A binder for this site on the EthD family reductase from Arthrobacter had to satisfy two kinds of chemistry: a β-strand offering backbone hydrogen bonds, and a neighbouring helical surface where nonpolar side chains lay among polar and charged ones. All structures and binding effects described here came from computation, not experiment.

Target sequence: MHTLVVLFRQPRDPAAFRRHYRNVHLPLVRNIPGLRELRASEELRSAEEQPPYFALFEADFDDESAMQESLTTAEGQAANADIPRFATGGLTVFTYRN

Starting binder: MISERLLFAIFMVLNTIDDPKVQKEAFKVAAKMIFSGESSGKKKFSAGDYEFNFKYEFEDGIQEFDIEFRKKDDPYYNKYTLIVQ

Here is the predicted structure of the unmutated complex.
């Protein structure tokens, strides 16, 4: 199992982010072939007064090659191309083997 | 290879730009930085209607590549931090 992680930083308009993320982006991600499981949270908590990230996204694939294949499909490219439309605070991306 | 995984991630970010010439030019800059033999680097450049800020760091087996880009009249940058281990 291989997991893609995205940490979204504070967007310029949190309400607009949440509407687009829930109603447009996550549905696009769910169309990606080879996606095994999707986990998303918009309620990140931290011991600090303000958490360092606004939202978390995780996606599971069979392995790294399967992840790369999935992301280069038309559906994967469409989900990827949507990110600039709502992720106005930027994002951090990494992967790990599970 | 770590570098191959980082280049794939960079390719996916640049693929969000709807201009294949800009994608290709920016990817060449990123590849040159990663394969330069240096453990870090910074590069500001323009390609087509876009402005880019790249930052590369390789330390303790971890590669980080920061990509900021915008269309020239856009007041805001798209910002990606890519981390590969």
């Amino acid at each position: 199992m291989h997991t893609l992680v995205v940490l979204f930083r504070q967007p310029r308009d949190p309400a607009a982010f949440r509407r687009h993320y829930r109603n447009v982006h996550l549905p696009l991600v769910r169309n990606i072939p080879g996606l095994r499981e999707l986990r998303a949270s918009e309620e990140l908590r931290s011991a600090e007064e303000q958490p360092p990230y606004f939202a978390l996204f995780e996606a599971d694939f069979d392995d790294e090659s399967a992840m790369q294949e999935s992301l280069t499909t038309a559906e994967g490219q469409a989900a990827n191309a949507d990110i600039p439309r709502f992720a106005t605070g930027g994002l951090t991306v990494f992967t790990y083997r599970n | 290879m770590i570098s191959e995984r980082l280049l794939f991630a960079i390719f996916m970010v640049l693929n969000t730009i709807d201009d294949p010439k800009v994608q290709k030019e920016a990817f060449k800059v990123a590849a040159k930085m990663i394969f330069s033999g240096e453990s870090s680097g910074k590069k500001k450049f323009s390609a087509g209607d876009y402005e880019f800020n790249f930052k590369y760091e390789f330390e303790d087996g971890i590669q980080e590549f920061d990509i900021e880009f915008r269309k020239k009249d856009d007041p805001y940058y798209n910002k990606y931090t890519l981390i590969v281990q």

In the starting model, the binder's fourth strand paired with target residues L91 and V93, while its first helix lay against the helical surface, where binder R5 formed a salt bridge with target E64. Each mutant carried one swap in the parent sequence, meaning the best binder up to that point.

The F8Q swap made predicted binding far weaker. In the first helix, F8 had rested against target Q68, L71 and T72, whereas the mutant could not be placed with confidence. A flexible amide was probably a poor substitute for a broad ring covering the target leucine.

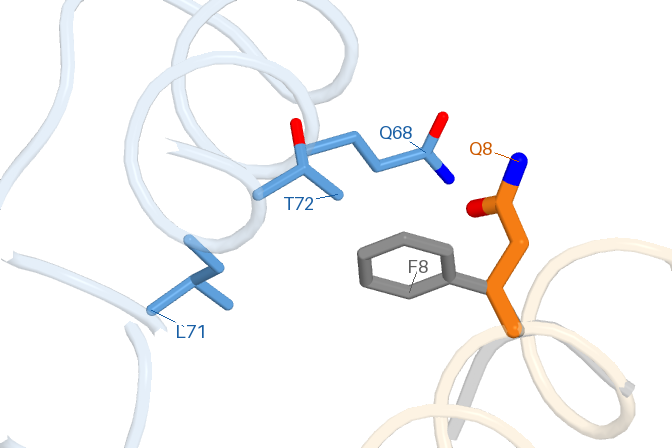
F8Q laid onto the parent's pose, with the old side chain gray, the new one orange and target Q68, L71 and T72 blue. In every panel, a dashed line is a polar contact in that particular model; the description keeps to bonds found in a majority of the models.

With I83T, the modelled interface deteriorated sharply. Binder I83 had contacted target T92 and shared a backbone hydrogen bond with target V93, and no reliable binding mode emerged without it. Threonine keeps the β-branch, so the larger, wholly nonpolar side chain seemed to be what mattered.

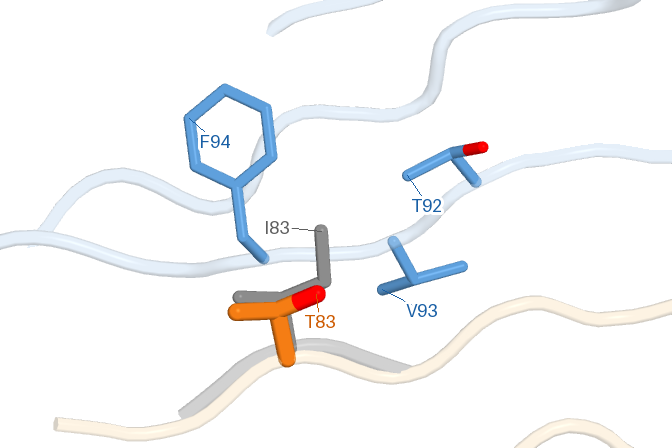
Binder swap I83T beside target T92, V93 and F94.

Predicted binding was also much weaker for Y80F. Binder Y80 had lain against target L91, and removing only its hydroxyl left the complex uncertain. This suggested a polar role for the group, although the contacts identified no partner.

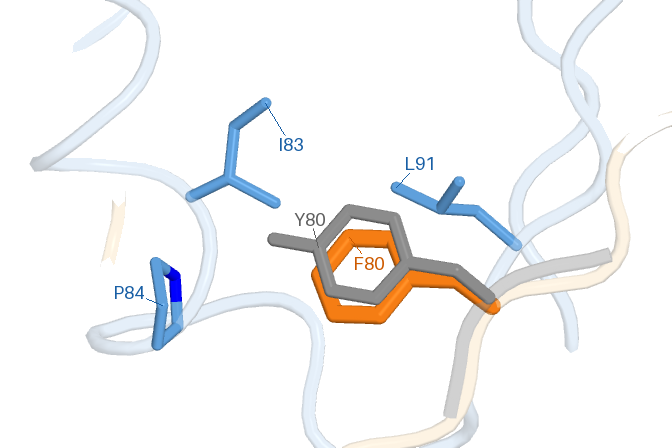
Y80F with target I83, P84 and L91.

V84A gave stronger predicted binding, and this mutant became the parent sequence. Neither valine nor alanine at this fourth-strand position touched the target consistently, so the contacts did not explain the gain.

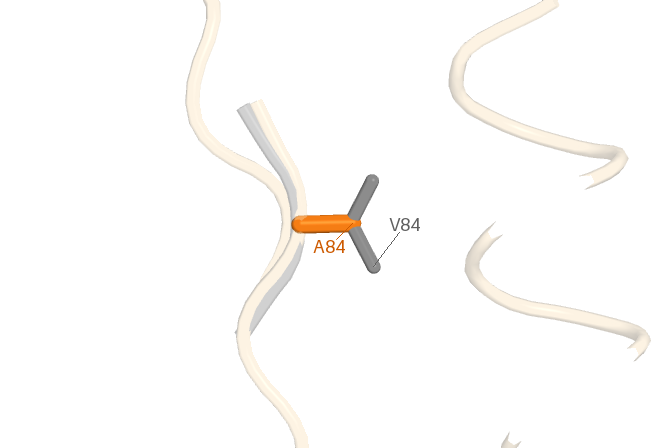
V84A, with no target residue near enough to draw.

The modelled interface deteriorated with T16A. Binder T16 had fitted against target N80 and A81, while alanine only grazed these residues and target P84. The shorter side chain probably left the helices less snugly packed.

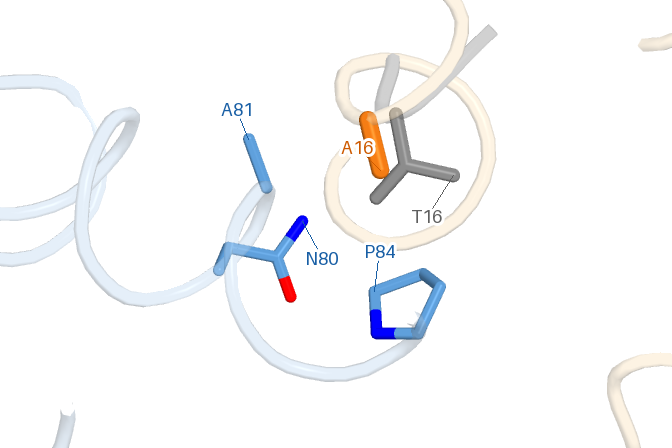
T16A facing target N80, A81 and P84.

I62V left predicted binding essentially unchanged, and the parent sequence was retained. This third-strand position had no persistent target contact before or after losing a carbon.

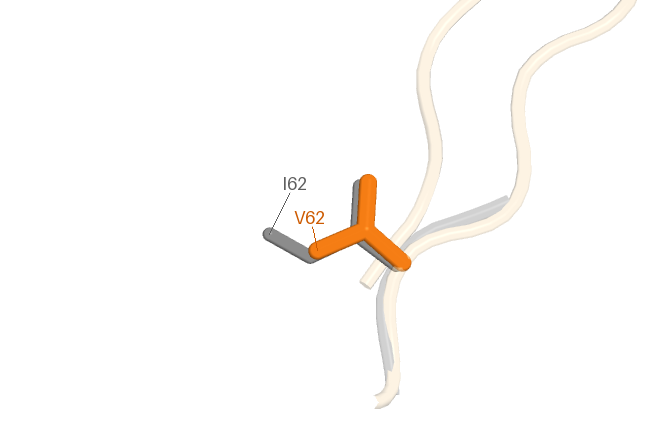
I62V, with no target residue in drawing range.

For Y76Q, predicted binding was weaker. The binder's loop tyrosine had leaned on target R12, and glutamine kept that contact while adding a hydrogen bond. An aromatic face can associate favorably with arginine, and a hydrogen bond competing with water may not have repaid its loss.

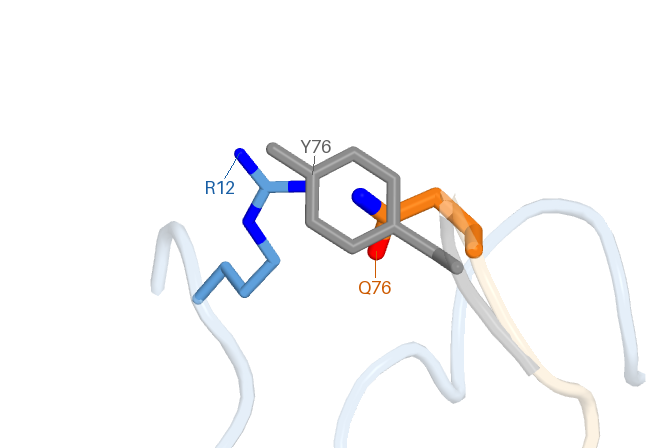
Y76Q next to target R12.

N15F made no appreciable difference to predicted binding and was not kept. Binder N15 had hydrogen-bonded to target Q77, against which phenylalanine packed instead, and the backbone hydrogen bond from binder M12 to target N80 disappeared. The new packing may have roughly offset the polar losses.

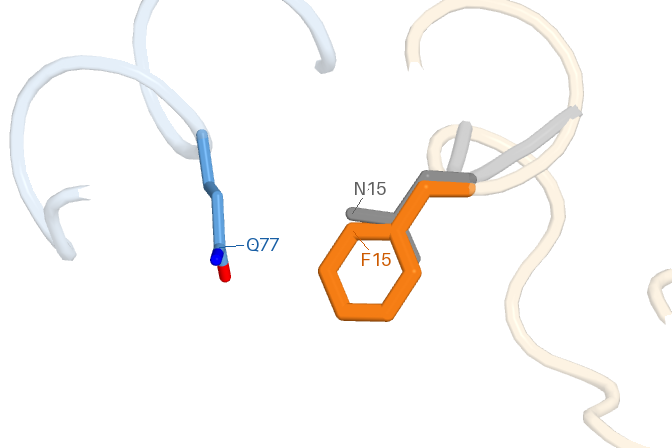
N15F alongside target Q77.

Y80H caused a large deterioration of the modelled interface. Tyrosine's contact with target L91 gave way to a complex with no dependable arrangement. Together with Y80F, this implied that neither a plain phenyl ring nor a smaller polar ring could supply tyrosine's combination of reach and polarity.

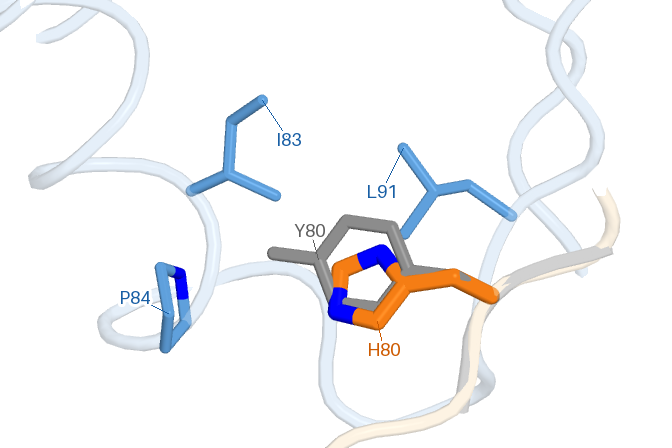
Y80H superimposed on the parent's pose, with target I83, P84 and L91.

K79A weakened predicted binding. The backbone hydrogen bond between this binder position and target L91 survived, so the contacts offered no explanation. Alanine's modest preference for strands or the missing charge could have contributed.

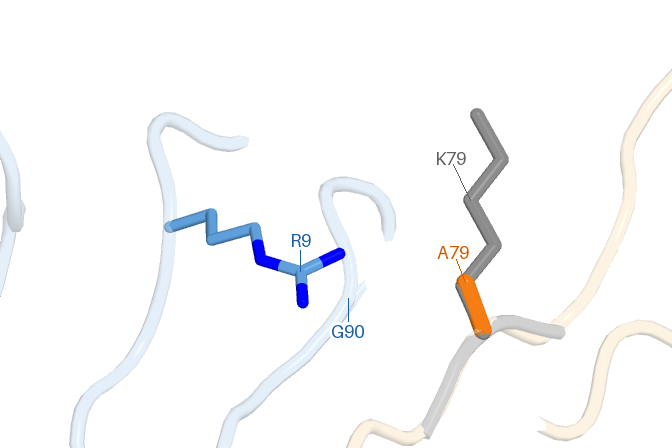
K79A near target R9 and G90.

At the same position, K79F made predicted binding far weaker. Phenylalanine preserved the backbone bond to target L91 and added contact with target G90, while binder N15 lost its hydrogen bond to target Q77. Both replacements removed a flexible, charged side chain, suggesting that lysine served a purpose that extra nonpolar contact could not replace.

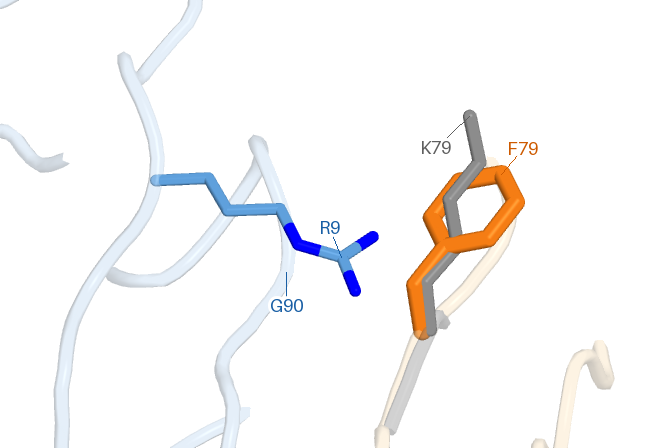
K79F near target R9 and G90.

The modelled interface deteriorated severely with M12R. Binder M12 had nestled against target L71 and made a backbone hydrogen bond to target N80, but the mutant found no convincing position on the target. Arginine probably brought a charge, costly to strip of water, into the nonpolar patch that binder F8 also covered.

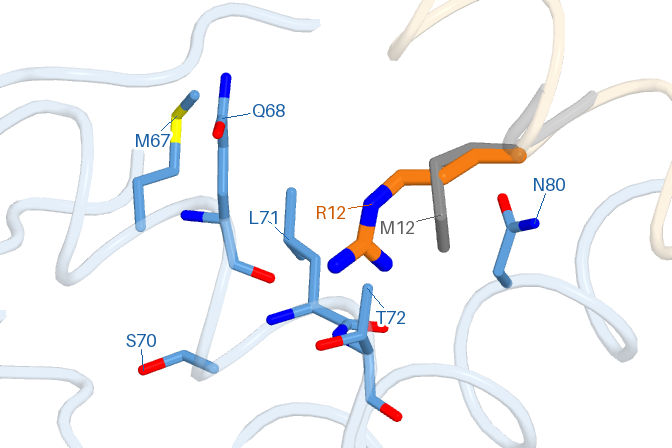
M12R overlaid on the parent's pose, among target M67, Q68, S70, L71, T72 and N80.

With N78M, the modelled interface improved, and the swap joined V84A in the parent sequence. Binder N78, in the fourth strand, had only brushed target P84, whereas methionine packed against both P84 and A87 of the target. A longer, nonpolar side chain plausibly suited these small hydrophobic residues. The gain came despite loss of the hydrogen bond between binder N15 and target Q77.

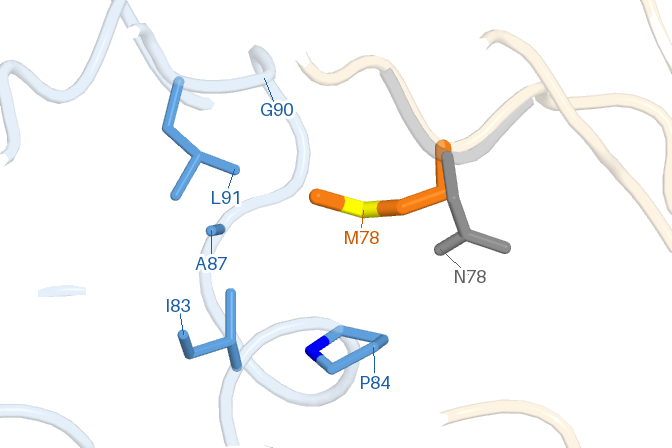
N78M with target I83, P84, A87, G90 and L91.

Predicted binding held level with F52L, which was not carried forward. Neither the ring nor the leucine replacing it in the second strand engaged the target steadily.

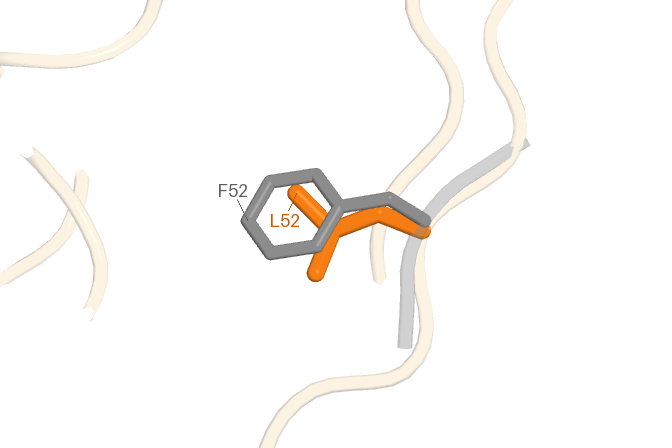
F52L, with no target residue close enough to show.

E59K likewise left predicted binding about the same and was set aside. This second-strand position lacked lasting target contacts with either charge, consistent with its tolerance of the reversal.

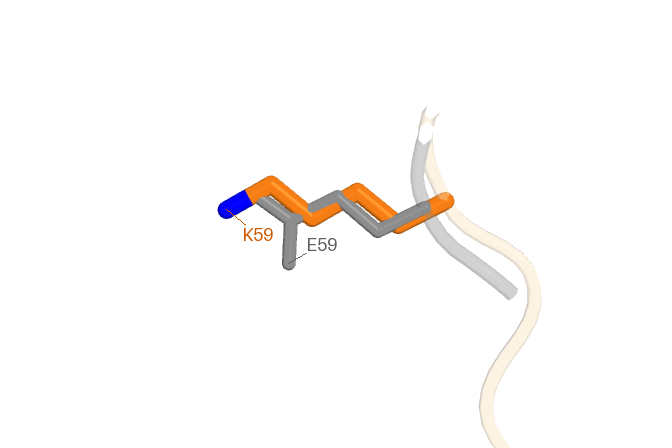
E59K, with no target residue within drawing distance.

Y80F, now made in the parent sequence containing N78M and V84A, again gave much weaker predicted binding. This time phenylalanine retained tyrosine's contacts with target I83 and L91, but binder M78 no longer reached target A87. Ring packing alone thus appeared insufficient, and the hydroxyl may have helped to position this stretch of the binder.

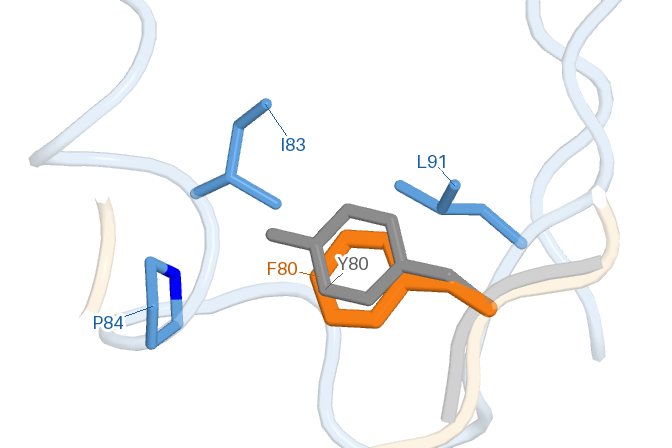
Y80F in the updated parent, with target I83, P84 and L91.

The modelled interface was no better or worse overall with F69Y, and the parent sequence stood. Binder F69, in the third strand, had made no regular target contact, and tyrosine merely skimmed target P84. Binder N15 regained its hydrogen bond to target Q77 while binder M12 lost its packing against target N80, changes that may have cancelled.

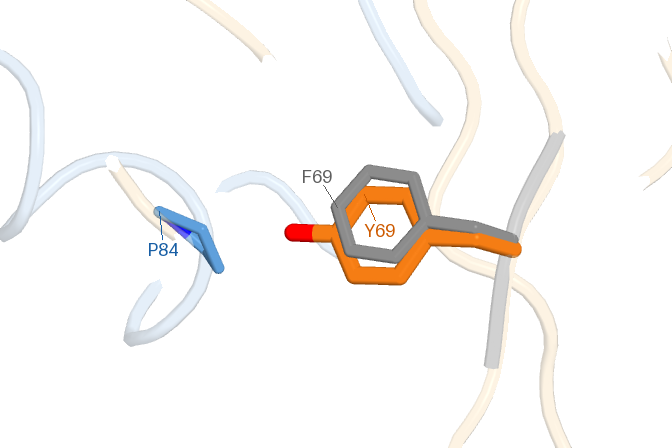
F69Y beside target P84.

G41A had little effect on predicted binding and was not adopted. This first-strand position stayed out of steady contact with the target, with or without the added methyl group.

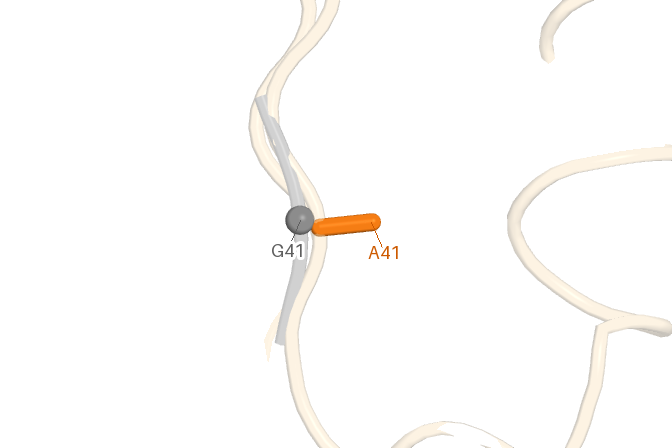
G41A, with no target residue near enough to include.

For R70K, predicted binding was comparable to that of the parent sequence, which was kept. Neither basic residue in the third strand contacted the target consistently. The hydrogen bond between binder N15 and target Q77 reappeared, again without evident benefit.

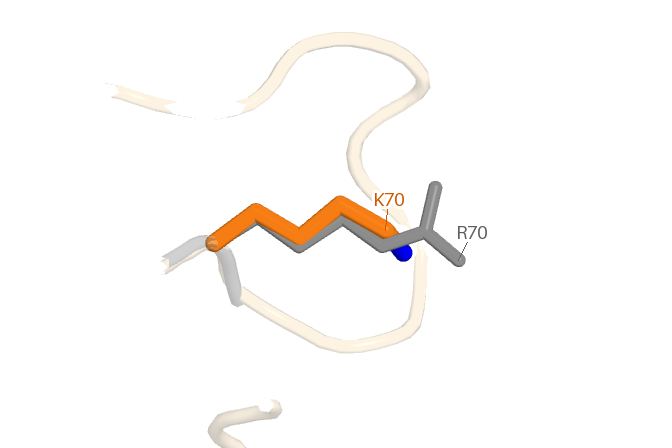
R70K, with no target residue close enough to draw.

The best design overall carried N78M and V84A. Its predicted binding was far stronger than that of the starting binder, and its interface was modelled with confidence.

Final binder: MISERLLFAIFMVLNTIDDPKVQKEAFKVAAKMIFSGESSGKKKFSAGDYEFNFKYEFEDGIQEFDIEFRKKDDPYYMKYTLIAQ

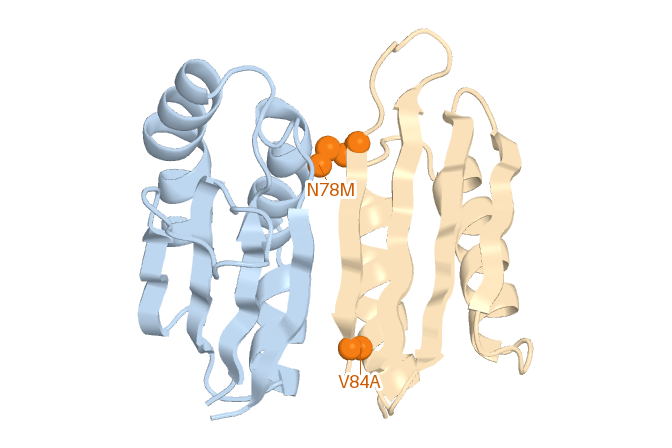
The final complex, with the target pale blue, the binder pale orange and the side chains changed by N78M and V84A as orange spheres.

The predictions favored a binder that paired a strand with the target and packed side chains closely around it. Binder K79, T81 and I83 supplied backbone hydrogen bonds to target L91 and V93, with binder T81 and I83 lying against target T92 and binder L82 against target V93. Along that binder strand, the preferred residues were methionine at 78 to cover target P84 and A87, lysine at 79, tyrosine at 80 against target I83 and L91, and nonpolar isoleucine at 83. Alanine was preferred to valine at binder position 84, for reasons the contacts did not reveal.

In the binder's helix, the models favored large nonpolar residues at 8 and 12 over target L71, and threonine rather than alanine at 16. Binder R5 maintained its salt bridge with target E64, though it was never varied, and an aromatic ring at binder position 76 suited target R12. The predictions argued against putting polar or charged groups at binder positions 8, 12 and 83, trimming position 16, or replacing binder Y76, K79 or Y80 with the residues tried. A hydrogen bond to target Q77 appeared dispensable, and an added contact did not by itself ensure stronger predicted binding.